# Reading an antibody interface on a TubC docking-domain protein, one mutation at a time

The most distinctive residue of this site is an aspartate on a helix: a lone negative charge among mostly small and greasy neighbours. It belongs to the TubC N-terminal docking domain-containing protein from Comamonadaceae, and the binder is an antibody Fv, a paired heavy and light variable domain. Every structure and every binding outcome below comes from computation, not from a laboratory measurement.

Target sequence: MTPESILELLWAQGFTVCLVERYRLAVSPASTLQDSQRELLRANKAAIVAALREADSIIADLLKAAMLACDHHGDNPAAREAMCADCLATPPHLRADLLAHFKQTYRGQA

Starting antibody, heavy then light chain: VH: EVKLQESGGGLVQPGGSLKLSCATSGFTPGIFLMYWVRQTPEKRLEWVAYIRIISGSIYYPDTVKGRFTISRDNAKNTLYLQMSRLKSEDTAMYYCARTDPVTREEYWGQGTTVTVSS VL: DIVLTQSPSSLSASLGDTITITCHASQNIGYDLSWYQQKPGNIPKLLIYKASRLQTGVPSRFSGSGSGTGFTLTISSLQPEDIATYYCQQDYSLPYTFGGGTKLEIK

Modelled complex:
Amino acid sequence: MTPESILELLWAQGFTVCLVERYRLAVSPASTLQDSQRELLRANKAAIVAALREADSIIADLLKAAMLACDHHGDNPAAREAMCADCLATPPHLRADLLAHFKQTYRGQA
Amino acid sequence: EVKLQESGGGLVQPGGSLKLSCATSGFTPGIFLMYWVRQTPEKRLEWVAYIRIISGSIYYPDTVKGRFTISRDNAKNTLYLQMSRLKSEDTAMYYCARTDPVTREEYWGQGTTVTVSS
Amino acid sequence: DIVLTQSPSSLSASLGDTITITCHASQNIGYDLSWYQQKPGNIPKLLIYKASRLQTGVPSRFSGSGSGTGFTLTISSLQPEDIATYYCQQDYSLPYTFGGGTKLEIK
Repeated sequence: MTPESILELLWAQGFTVCLVERYRLAVSPASTLQDSQRELLRANKAAIVAALREADSIIADLLKAAMLACDHHGDNPAAREAMCADCLATPPHLRADLLAHFKQTYRGQA
Repeated sequence: EVKLQESGGGLVQPGGSLKLSCATSGFTPGIFLMYWVRQTPEKRLEWVAYIRIISGSIYYPDTVKGRFTISRDNAKNTLYLQMSRLKSEDTAMYYCARTDPVTREEYWGQGTTVTVSS
Repeated sequence: DIVLTQSPSSLSASLGDTITITCHASQNIGYDLSWYQQKPGNIPKLLIYKASRLQTGVPSRFSGSGSGTGFTLTISSLQPEDIATYYCQQDYSLPYTFGGGTKLEIK
């Protein structure tokens, strides 16, 4: 499985996976992880850490793309705040696809 | 391809309950906002529930607050509307709808009819 | 709640006519007004958002104007497929609200 599909599986099951001290995975709630889920995380740790670092690195670009979309549509301040909050709340494994969707949609609008 | 399909409508007595479902596909990622809209027999349109999918932010107008509850199941890609203490004025066609926050395209289901009658 | 008042509630027109429908908001909503078309037996369809911006695929004979409290939908060169009820809707503040609708018929 790809690291993104592992993160999606766990997110759909109610887990949050994040980085601690840039190298360690933290899973919440840890007390409900099954042994198969723990092994999946352990076996893929390096790939998941790399994916989470990549997801963190694109937040500024994601927010910039979202604000350009808001500019394009003439959004009011409350709508811009809501978009910003949604982008920041986007699970790590979905951020790259969302950014690509913004870029693909507005690439011809410049 | 974006699809929404409502189900769970029917005939119910005043004071009764119904749970509507909206099955969704073709939305991930980019689904930020979904909502329930109803159209009365007099053809009036009214928003009755609103959810920002990712953040989980929810809003109900006063006409339904405390009686209607919106929820979702990410694993099943399904949005729900639990309706309680139904009144005759709740009789309507209920649509689920969503807006793509990136493209601003708007998608509606075909609706499910709720009739509240003695 | 922001009340939207549409005028007229119904109208009858001939093919090729130009018609206008108005929507009055109970408070200043800037440009945060949309127009929807609902043909008989169909679901509502977004035509115009932000008062004047056409949604993708909407014919240019539809246009919108206005700001603040007064808004207008104009349909030029009226076609048979334009038989519908038209609704305005504000997304300035929650709860988002709709106008009462304008039913358009062809003579």

The aspartate is Asp86. Antibody residues carry the prefix H: or L: and are numbered sequentially along each chain; residues without a prefix belong to the target.

In the starting model, H:Arg52 in CDR-H2 forms a salt bridge with Asp86, and H:Phe32 in CDR-H1 packs against Met83, Asp86 and Leu98. H:Ile54 covers Ala89 and Pro91. In CDR-H3, H:Val102 nestles among His101, Phe102 and Thr105. A second acidic spot, Asp75, lies in a loop and pairs with H:Arg104 and L:Lys50, beside His73. Each trial below mutates the working design, meaning the best design so far, and a mutation is kept only if it improves on that design.

## Trial 1: H:Arg104 to His

H:Arg104 sits in CDR-H3, where it packs on His73 and forms a salt bridge with Asp75. The mutation trades a long, charged side chain for a shorter ring.

It is predicted to be tolerated, with binding about the same, so the working design stays as it was. H:His104 still packs on His73 but loses the salt bridge. Histidine is polar and can carry a positive charge, which may be why the change costs little near an acidic residue.

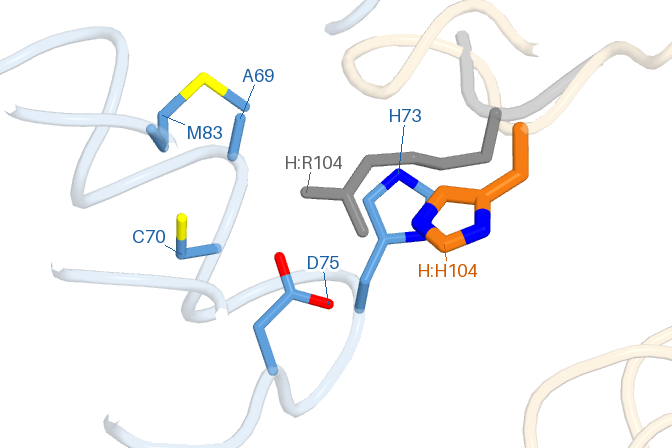
H:Arg104 to His, with the old side chain in gray, the new one in orange and target residues including His73 and Asp75 in blue. The close-ups each come from a single predicted structure, whose polar contacts are dashed; the discussion ignores those that don't recur across predictions.

## Trial 2: H:Pro29 to Tyr, H:Phe32 to Leu, L:Lys50 to Asn

Three mutations arrive together. In CDR-H1, H:Pro29 packs on Asp97 and H:Phe32 on Met83, Asp86 and Leu98. In CDR-L2, L:Lys50 holds a salt bridge with Asp75.

Predicted binding is essentially unchanged, and the working design is kept. H:Tyr29 now packs on His101, H:Leu32 has no lasting contact, and the L:Asn50 side chain hydrogen-bonds to the backbone of His73. New contacts may offset lost ones, but the trial cannot show what each mutation contributes.

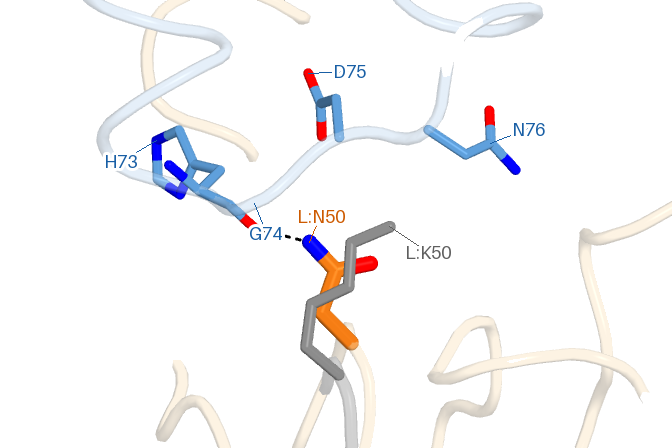
L:Lys50 to Asn, shown near His73, Gly74, Asp75 and Asn76.

## Trial 3: H:Pro101 to Ala

H:Pro101 lies in CDR-H3 and only grazes Met83. The mutation replaces its rigid ring with a single methyl group.

The change is predicted to strengthen binding, and H:Ala101 enters the working design. Its own contact is no richer than before. The differences lie in CDR-H2, where H:Ile54 also packs on Asp86 and Thr90, and the backbone of H:Ser55 hydrogen-bonds to Asp86. Relief from proline's rigidity might let the loops settle better, but the contacts do not prove it.

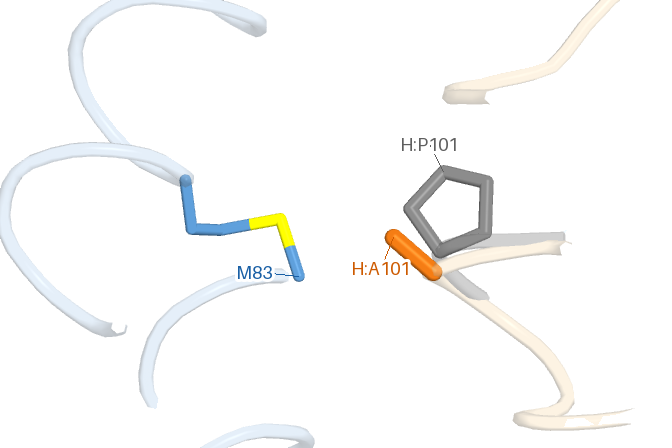
H:Pro101 to Ala, shown beside Met83.

## Trial 4: H:Ile31 to Lys, H:Thr103 to Asp, L:Asp32 to Pro

In the working design, H:Ile31 of CDR-H1 packs on Asp86, Leu98 and Phe102. H:Thr103 of CDR-H3 packs on Thr105, and L:Asp32 of CDR-L1 hydrogen-bonds to Asn76.

The trio is predicted to bind more weakly and is set aside. H:Lys31 and L:Pro32 make no lasting contact, while H:Asp103 merely brushes His101, Thr105 and Tyr106. H:Ile54 also loses its packing on Asp86 and Thr90. Putting a charge where an apolar side chain met Leu98 and Phe102 is a plausible cost, though the mutations cannot be separated.

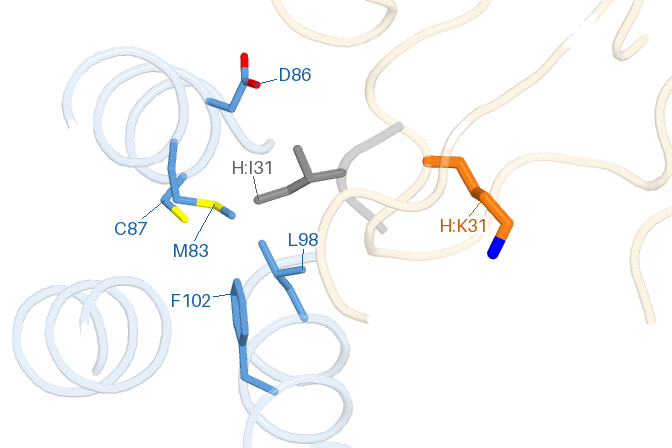
H:Ile31 to Lys, shown near Met83, Asp86, Cys87, Leu98 and Phe102.

## Trial 5: H:Arg52 to Leu

H:Arg52, in CDR-H2, packs on Ala82 and forms the salt bridge with Asp86. Leucine keeps some bulk but has no charge.

Binding is predicted to stay level, so the working design does not change. H:Leu52 has only a light touch on Asp86, and both the packing of H:Ile54 and the backbone hydrogen bond of H:Ser55 to that residue disappear. H:Ile31 gains packing on Cys87. The salt bridge appears less decisive here than its chemistry suggests, and the contacts do not fully say why.

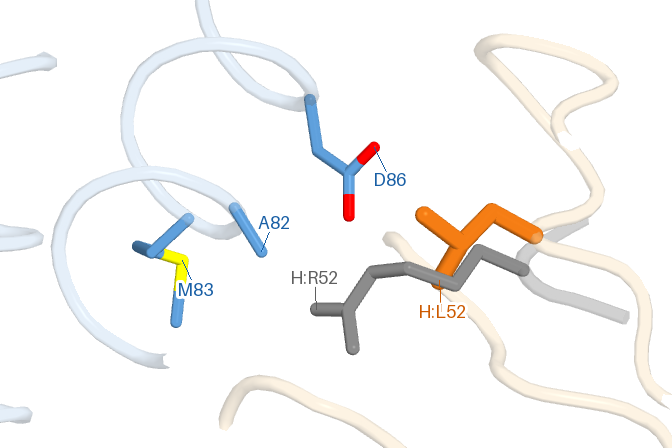
H:Arg52 to Leu, shown near Ala82, Met83 and Asp86.

## Trial 6: H:Arg52 to Ala

The same arginine, with the same packing on Ala82 and salt bridge to Asp86, is now cut back to a methyl group.

This too is predicted to be tolerated, with no real gain or loss, and the working design carries on unaltered. H:Ala52 just reaches Asp86, and H:Ile54 no longer packs there. Like leucine, alanine is uncharged but brings no large ring, so this spot seems able to accept a modest apolar side chain in this version of the antibody.

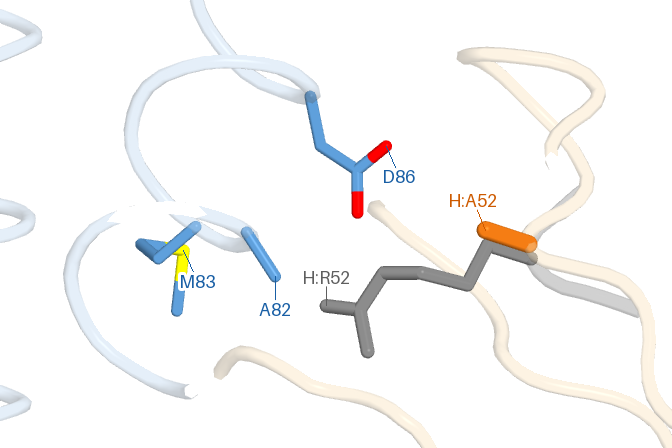
H:Arg52 to Ala, shown near Ala82, Met83 and Asp86.

## Trial 7: H:Ile31 to Pro, H:Ile54 to Phe, H:Asp100 to His

H:Ile31 packs on Asp86, Leu98 and Phe102; H:Ile54, in CDR-H2, packs on Asp86, Ala89 and Thr90. H:Asp100, in CDR-H3, hydrogen-bonds to His101.

Together the mutations are predicted to be advantageous, and all three join the working design. H:Pro31 keeps Asp86 and Leu98 but gives up Phe102. H:Phe54 covers Ala89, Thr90, Pro91 and Leu94, while H:His100 only skims His101. The larger aromatic surface at H:54 suits this largely apolar patch and may help, but no single mutation can claim the gain.

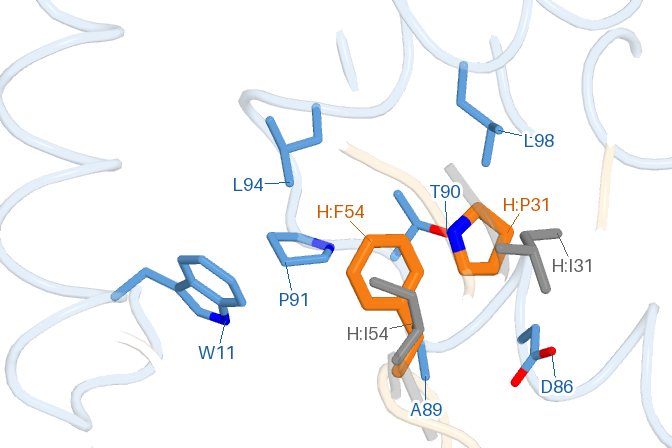
H:Ile54 to Phe and H:Ile31 to Pro, shown near Trp11, Asp86, Ala89, Thr90, Pro91, Leu94 and Leu98.

## Trial 8: H:Arg52 to Phe

H:Arg52 still packs on Ala82 and pairs with Asp86. This time an aromatic ring takes its place.

The mutation is predicted to weaken binding, and arginine remains in the working design. H:Phe52 packs on both Ala82 and Asp86, so contact is not missing; charge pairing is. Yet leucine and alanine also lacked charge and were tolerated, albeit before H:Phe54 was present. The bulk of the ring may therefore be part of the problem.

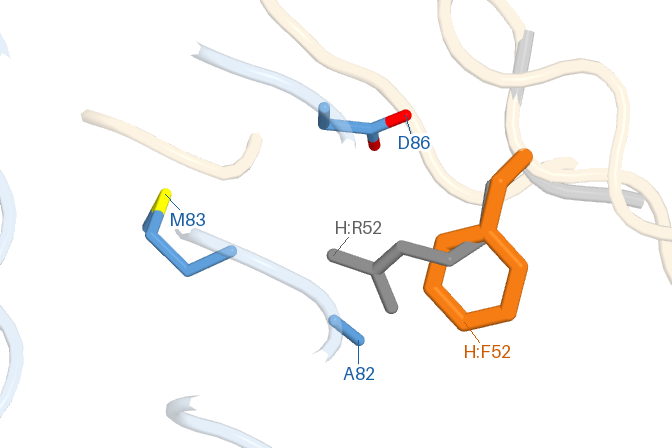
H:Arg52 to Phe, shown near Ala82, Met83 and Asp86.

## Trial 9: H:Arg104 to Leu

H:Arg104 again packs on His73 and forms a salt bridge with Asp75. Leucine can offer only the packing.

A large predicted loss follows, and the mutation is dropped. H:Leu104 does stay against His73, but the salt bridge is gone. Nearby, H:Val102 loses its packing on Thr105 and gains a backbone hydrogen bond to His73, while L:Tyr49 loses its hydrogen bond to His73. An apolar side chain cannot answer the charge of Asp75, whereas histidine, tolerated earlier, at least remains polar.

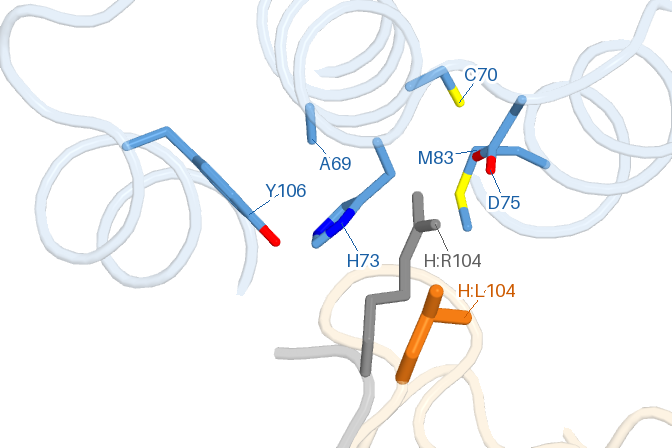
H:Arg104 to Leu, shown near Ala69, Cys70, His73, Asp75, Met83 and Tyr106.

## Trial 10: H:Arg52 to Phe, L:Asp32 to Lys, L:Arg53 to Ser

H:Arg52 makes its usual contacts with Ala82 and Asp86. L:Asp32 hydrogen-bonds to Asn76 and packs on it. In CDR-L2, the side chain of L:Arg53 hydrogen-bonds to the backbone of His72 and packs on His73.

The combination is predicted to be severely damaging, and the working design stands. L:Lys32 gains a salt bridge with Asp75, packing on Gly74 and a hydrogen bond to the backbone of His73, but L:Lys50 loses its own salt bridge with Asp75. H:Phe52 packs only on Ala82, and L:Ser53 reaches nothing lasting. One charge pair seems to replace another while other contacts vanish; the shares of blame remain unknown.

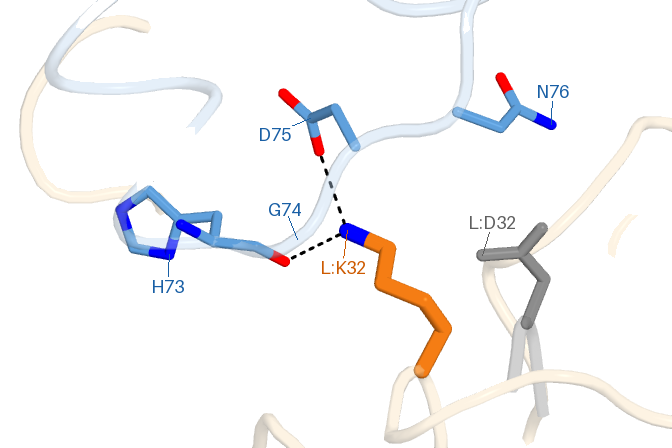
L:Asp32 to Lys, shown near His73, Gly74, Asp75 and Asn76.

## Trial 11: H:Pro29 to Arg

H:Pro29, in CDR-H1, has no lasting target contact in the working design. Arginine gives it reach and a positive charge.

Binding is predicted to be tighter, and H:Arg29 is carried forward. It forms a salt bridge with Glu8, a likely reason for the gain because the charges are opposite. Around Trp11, H:Thr28 adds packing and a backbone hydrogen bond, and the side chain of H:Asn74 exchanges packing for a hydrogen bond to the Trp11 backbone. H:Pro31 stops packing on Asp86.

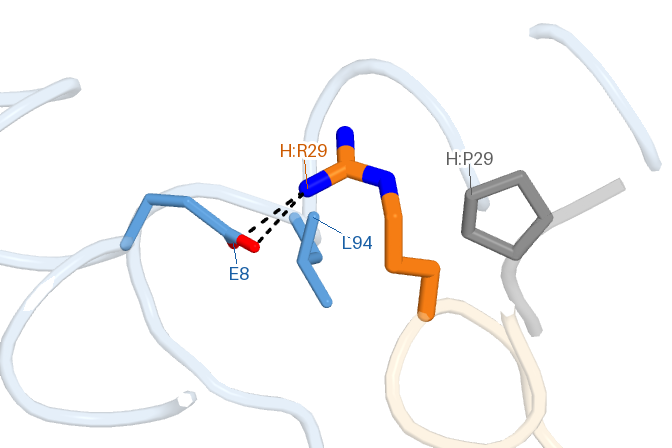
H:Pro29 to Arg, shown near Glu8 and Leu94.

## Trial 12: H:Arg52 to Gln, H:Ser55 to Trp, H:Val102 to Asp

H:Arg52 packs on Ala82 and Asp86 and forms a salt bridge with the latter. H:Ser55 packs on Ala85 and hydrogen-bonds to Asp86 through both side chain and backbone. H:Val102 packs on His101, Phe102 and Thr105, with a backbone hydrogen bond to Tyr106.

Predicted binding falls sharply, and none of the three mutations is kept. The model does not settle on a trustworthy placement, so there are no new contacts to interpret. A charged aspartate is a poor match for the apolar packing at H:102, but that is only one possible cause among three.

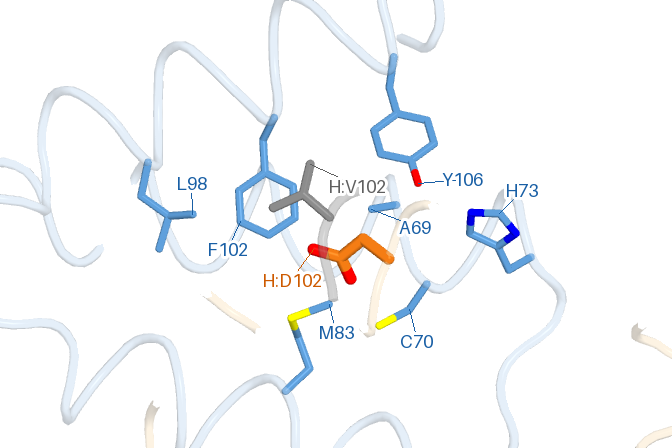
H:Val102 to Asp, laid onto the earlier design's pose near Ala69, Cys70, His73, Met83, Leu98, Phe102 and Tyr106.

## Trial 13: H:Arg52 to Phe, H:Phe54 to Met, L:Tyr92 to His

H:Arg52 has the contacts just described. H:Phe54 now packs on Trp11, Asp86, Thr90, Pro91 and Leu94, while L:Tyr92, in CDR-L3, hardly meets Asn76.

This set is predicted to bind much more weakly, and the working design is retained. H:Phe52 packs on Asp86 without a salt bridge. H:Met54 keeps Leu94 and picks up Asp97 and Leu98, but loses the rest of its patch, and H:Thr28 lets go of Trp11. L:His92 is as marginal as the tyrosine was. Losing aromatic cover at H:54 may contribute, alongside the already unfavourable H:Phe52.

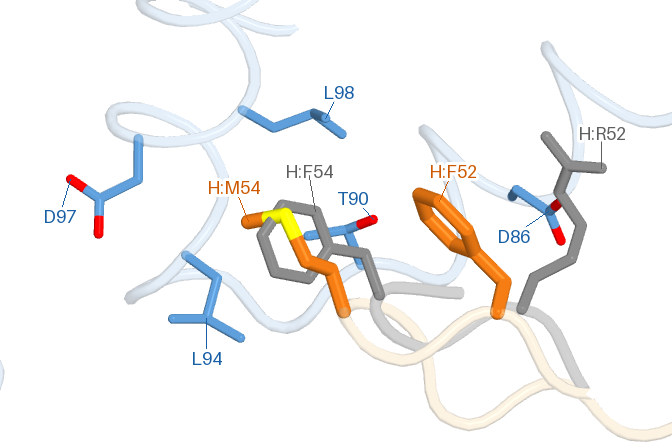
H:Phe54 to Met and H:Arg52 to Phe, with the old binder laid onto the new pose near Asp86, Thr90, Leu94, Asp97 and Leu98.

## Trial 14: H:Phe54 to Gln

H:Phe54 is tested alone, with its broad packing over Trp11, Asp86, Thr90, Pro91 and Leu94. Glutamine is polar and lacks the ring.

The predicted loss is large, and phenylalanine stays. H:Gln54 packs only on Thr90. H:Thr28 and H:Asn74 also lose their hydrogen bonds to Trp11, although H:Arg29 gains packing on Leu94. A polar side chain is probably a poor substitute on this mostly apolar surface.

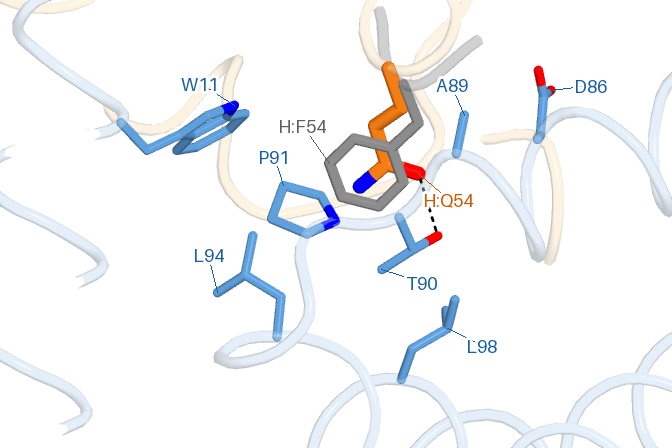
H:Phe54 to Gln, shown near Trp11, Asp86, Ala89, Thr90, Pro91, Leu94 and Leu98.

## Trial 15: H:Arg29 to Lys, H:Ser55 to Thr, H:Ala101 to Leu

H:Arg29 pairs with Glu8, H:Ser55 packs on Ala85 and hydrogen-bonds to Asp86, and H:Ala101 packs on Met83.

The three together are predicted to make little difference, so the working design is not replaced. H:Lys29 preserves the salt bridge, as its positive charge would suggest. H:Thr55 packs on Ala85, Asp86 and Ala89 but loses the hydrogen bonds, and H:Leu101 makes only slight contact with Met83 and Asp86. Small gains and losses may be cancelling.

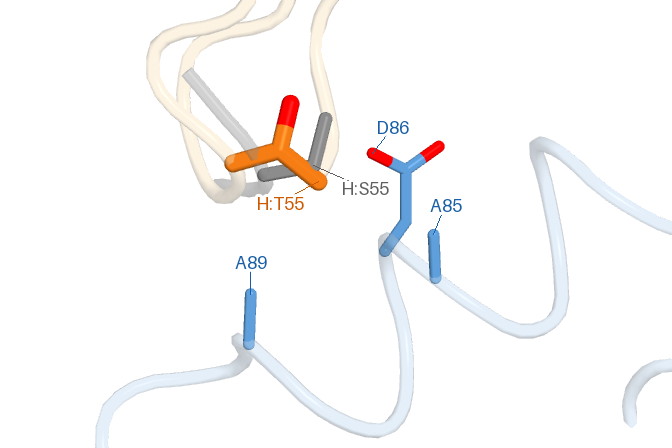
H:Ser55 to Thr, shown near Ala85, Asp86 and Ala89.

## Trial 16: H:Arg29 to Tyr

H:Arg29 holds its salt bridge with Glu8. Tyrosine offers an aromatic ring and a hydroxyl group instead of a charge.

The swap is predicted to be damaging, and arginine is retained. H:Tyr29 hydrogen-bonds to Glu8 and packs on Glu8, Trp11 and Leu94, so it touches more residues. Even so, it cannot balance the acid's charge, and both H:Thr28 and H:Phe54 lose contacts with Trp11. More contact does not mean a better predicted interface.

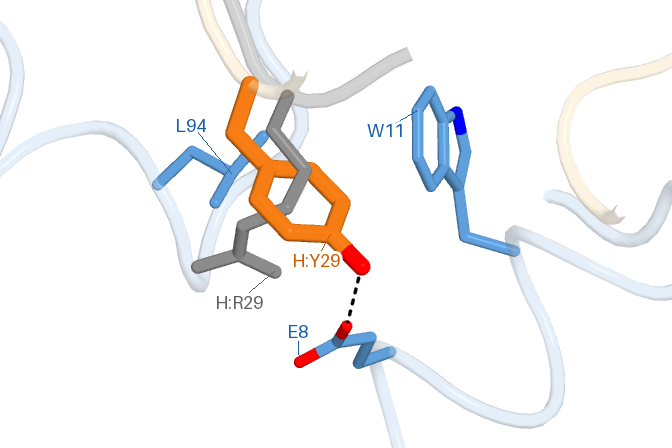
H:Arg29 to Tyr, shown near Glu8, Trp11 and Leu94.

## Trial 17: H:Ile53 to Val

H:Ile53, in CDR-H2, is at the margin of the interface, with slight contact to Trp11. Valine is a little smaller and equally apolar.

No meaningful change in binding is predicted, and the working design keeps isoleucine. H:Val53 has the same slight contact with Trp11. So conservative a change at so peripheral a position gives little reason to expect a difference.

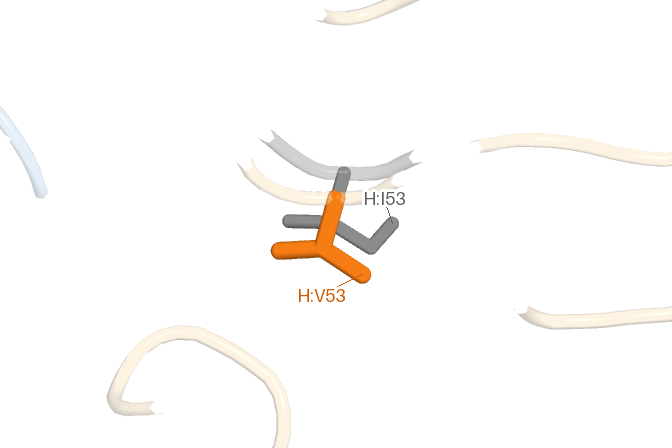
H:Ile53 to Val, at a position with no target residue close enough to be drawn.

## The final design

The best design overall is the one from trial 11. It carries H:Pro29 to Arg, H:Ile31 to Pro, H:Ile54 to Phe, H:Asp100 to His and H:Pro101 to Ala, and is predicted to bind far more tightly than the starting antibody.

Final antibody, heavy then light chain: VH: EVKLQESGGGLVQPGGSLKLSCATSGFTRGPFLMYWVRQTPEKRLEWVAYIRIFSGSIYYPDTVKGRFTISRDNAKNTLYLQMSRLKSEDTAMYYCARTHAVTREEYWGQGTTVTVSS VL: DIVLTQSPSSLSASLGDTITITCHASQNIGYDLSWYQQKPGNIPKLLIYKASRLQTGVPSRFSGSGSGTGFTLTISSLQPEDIATYYCQQDYSLPYTFGGGTKLEIK

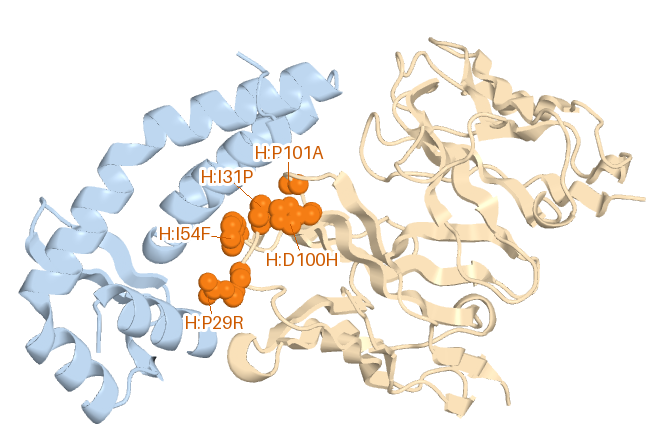
The whole final complex, with the target in pale blue, the binder in pale orange and the side chains that differ from the start as orange spheres.

## What this target wants from a binder

The predictions favor matching two kinds of surface: acidic spots and a greasy helical face.

For Glu8, they favor a positive charge at H:29. Arginine gives a gain on its own, lysine keeps the salt bridge in a neutral combination, and tyrosine falls short. For Asp75, H:104 should stay basic or at least polar: histidine is tolerated, leucine is not. L:Lys50 also pairs with Asp75, but its replacement was tested only in a neutral group, so its importance is uncertain.

For the patch formed by Trp11, Thr90, Pro91 and Leu94, a large aromatic side chain at H:54 looks best. Glutamine there is clearly unfavorable, while methionine's poor showing came alongside other mutations. At H:102, keeping the apolar valine is sensible, though aspartate was never tested alone.

Asp86 calls for more caution. H:Arg52 pairs with it, yet leucine and alanine were tolerated in an earlier version of the antibody; phenylalanine is the replacement to avoid. Small H:Ser55 hydrogen-bonds to the same aspartate, and threonine there caused no net loss in its group. At H:101, alanine is favored over proline, even though its direct contact is minor.

Above all, judge a mutation by the chemistry it brings and by what its neighbours lose, not by how much it touches.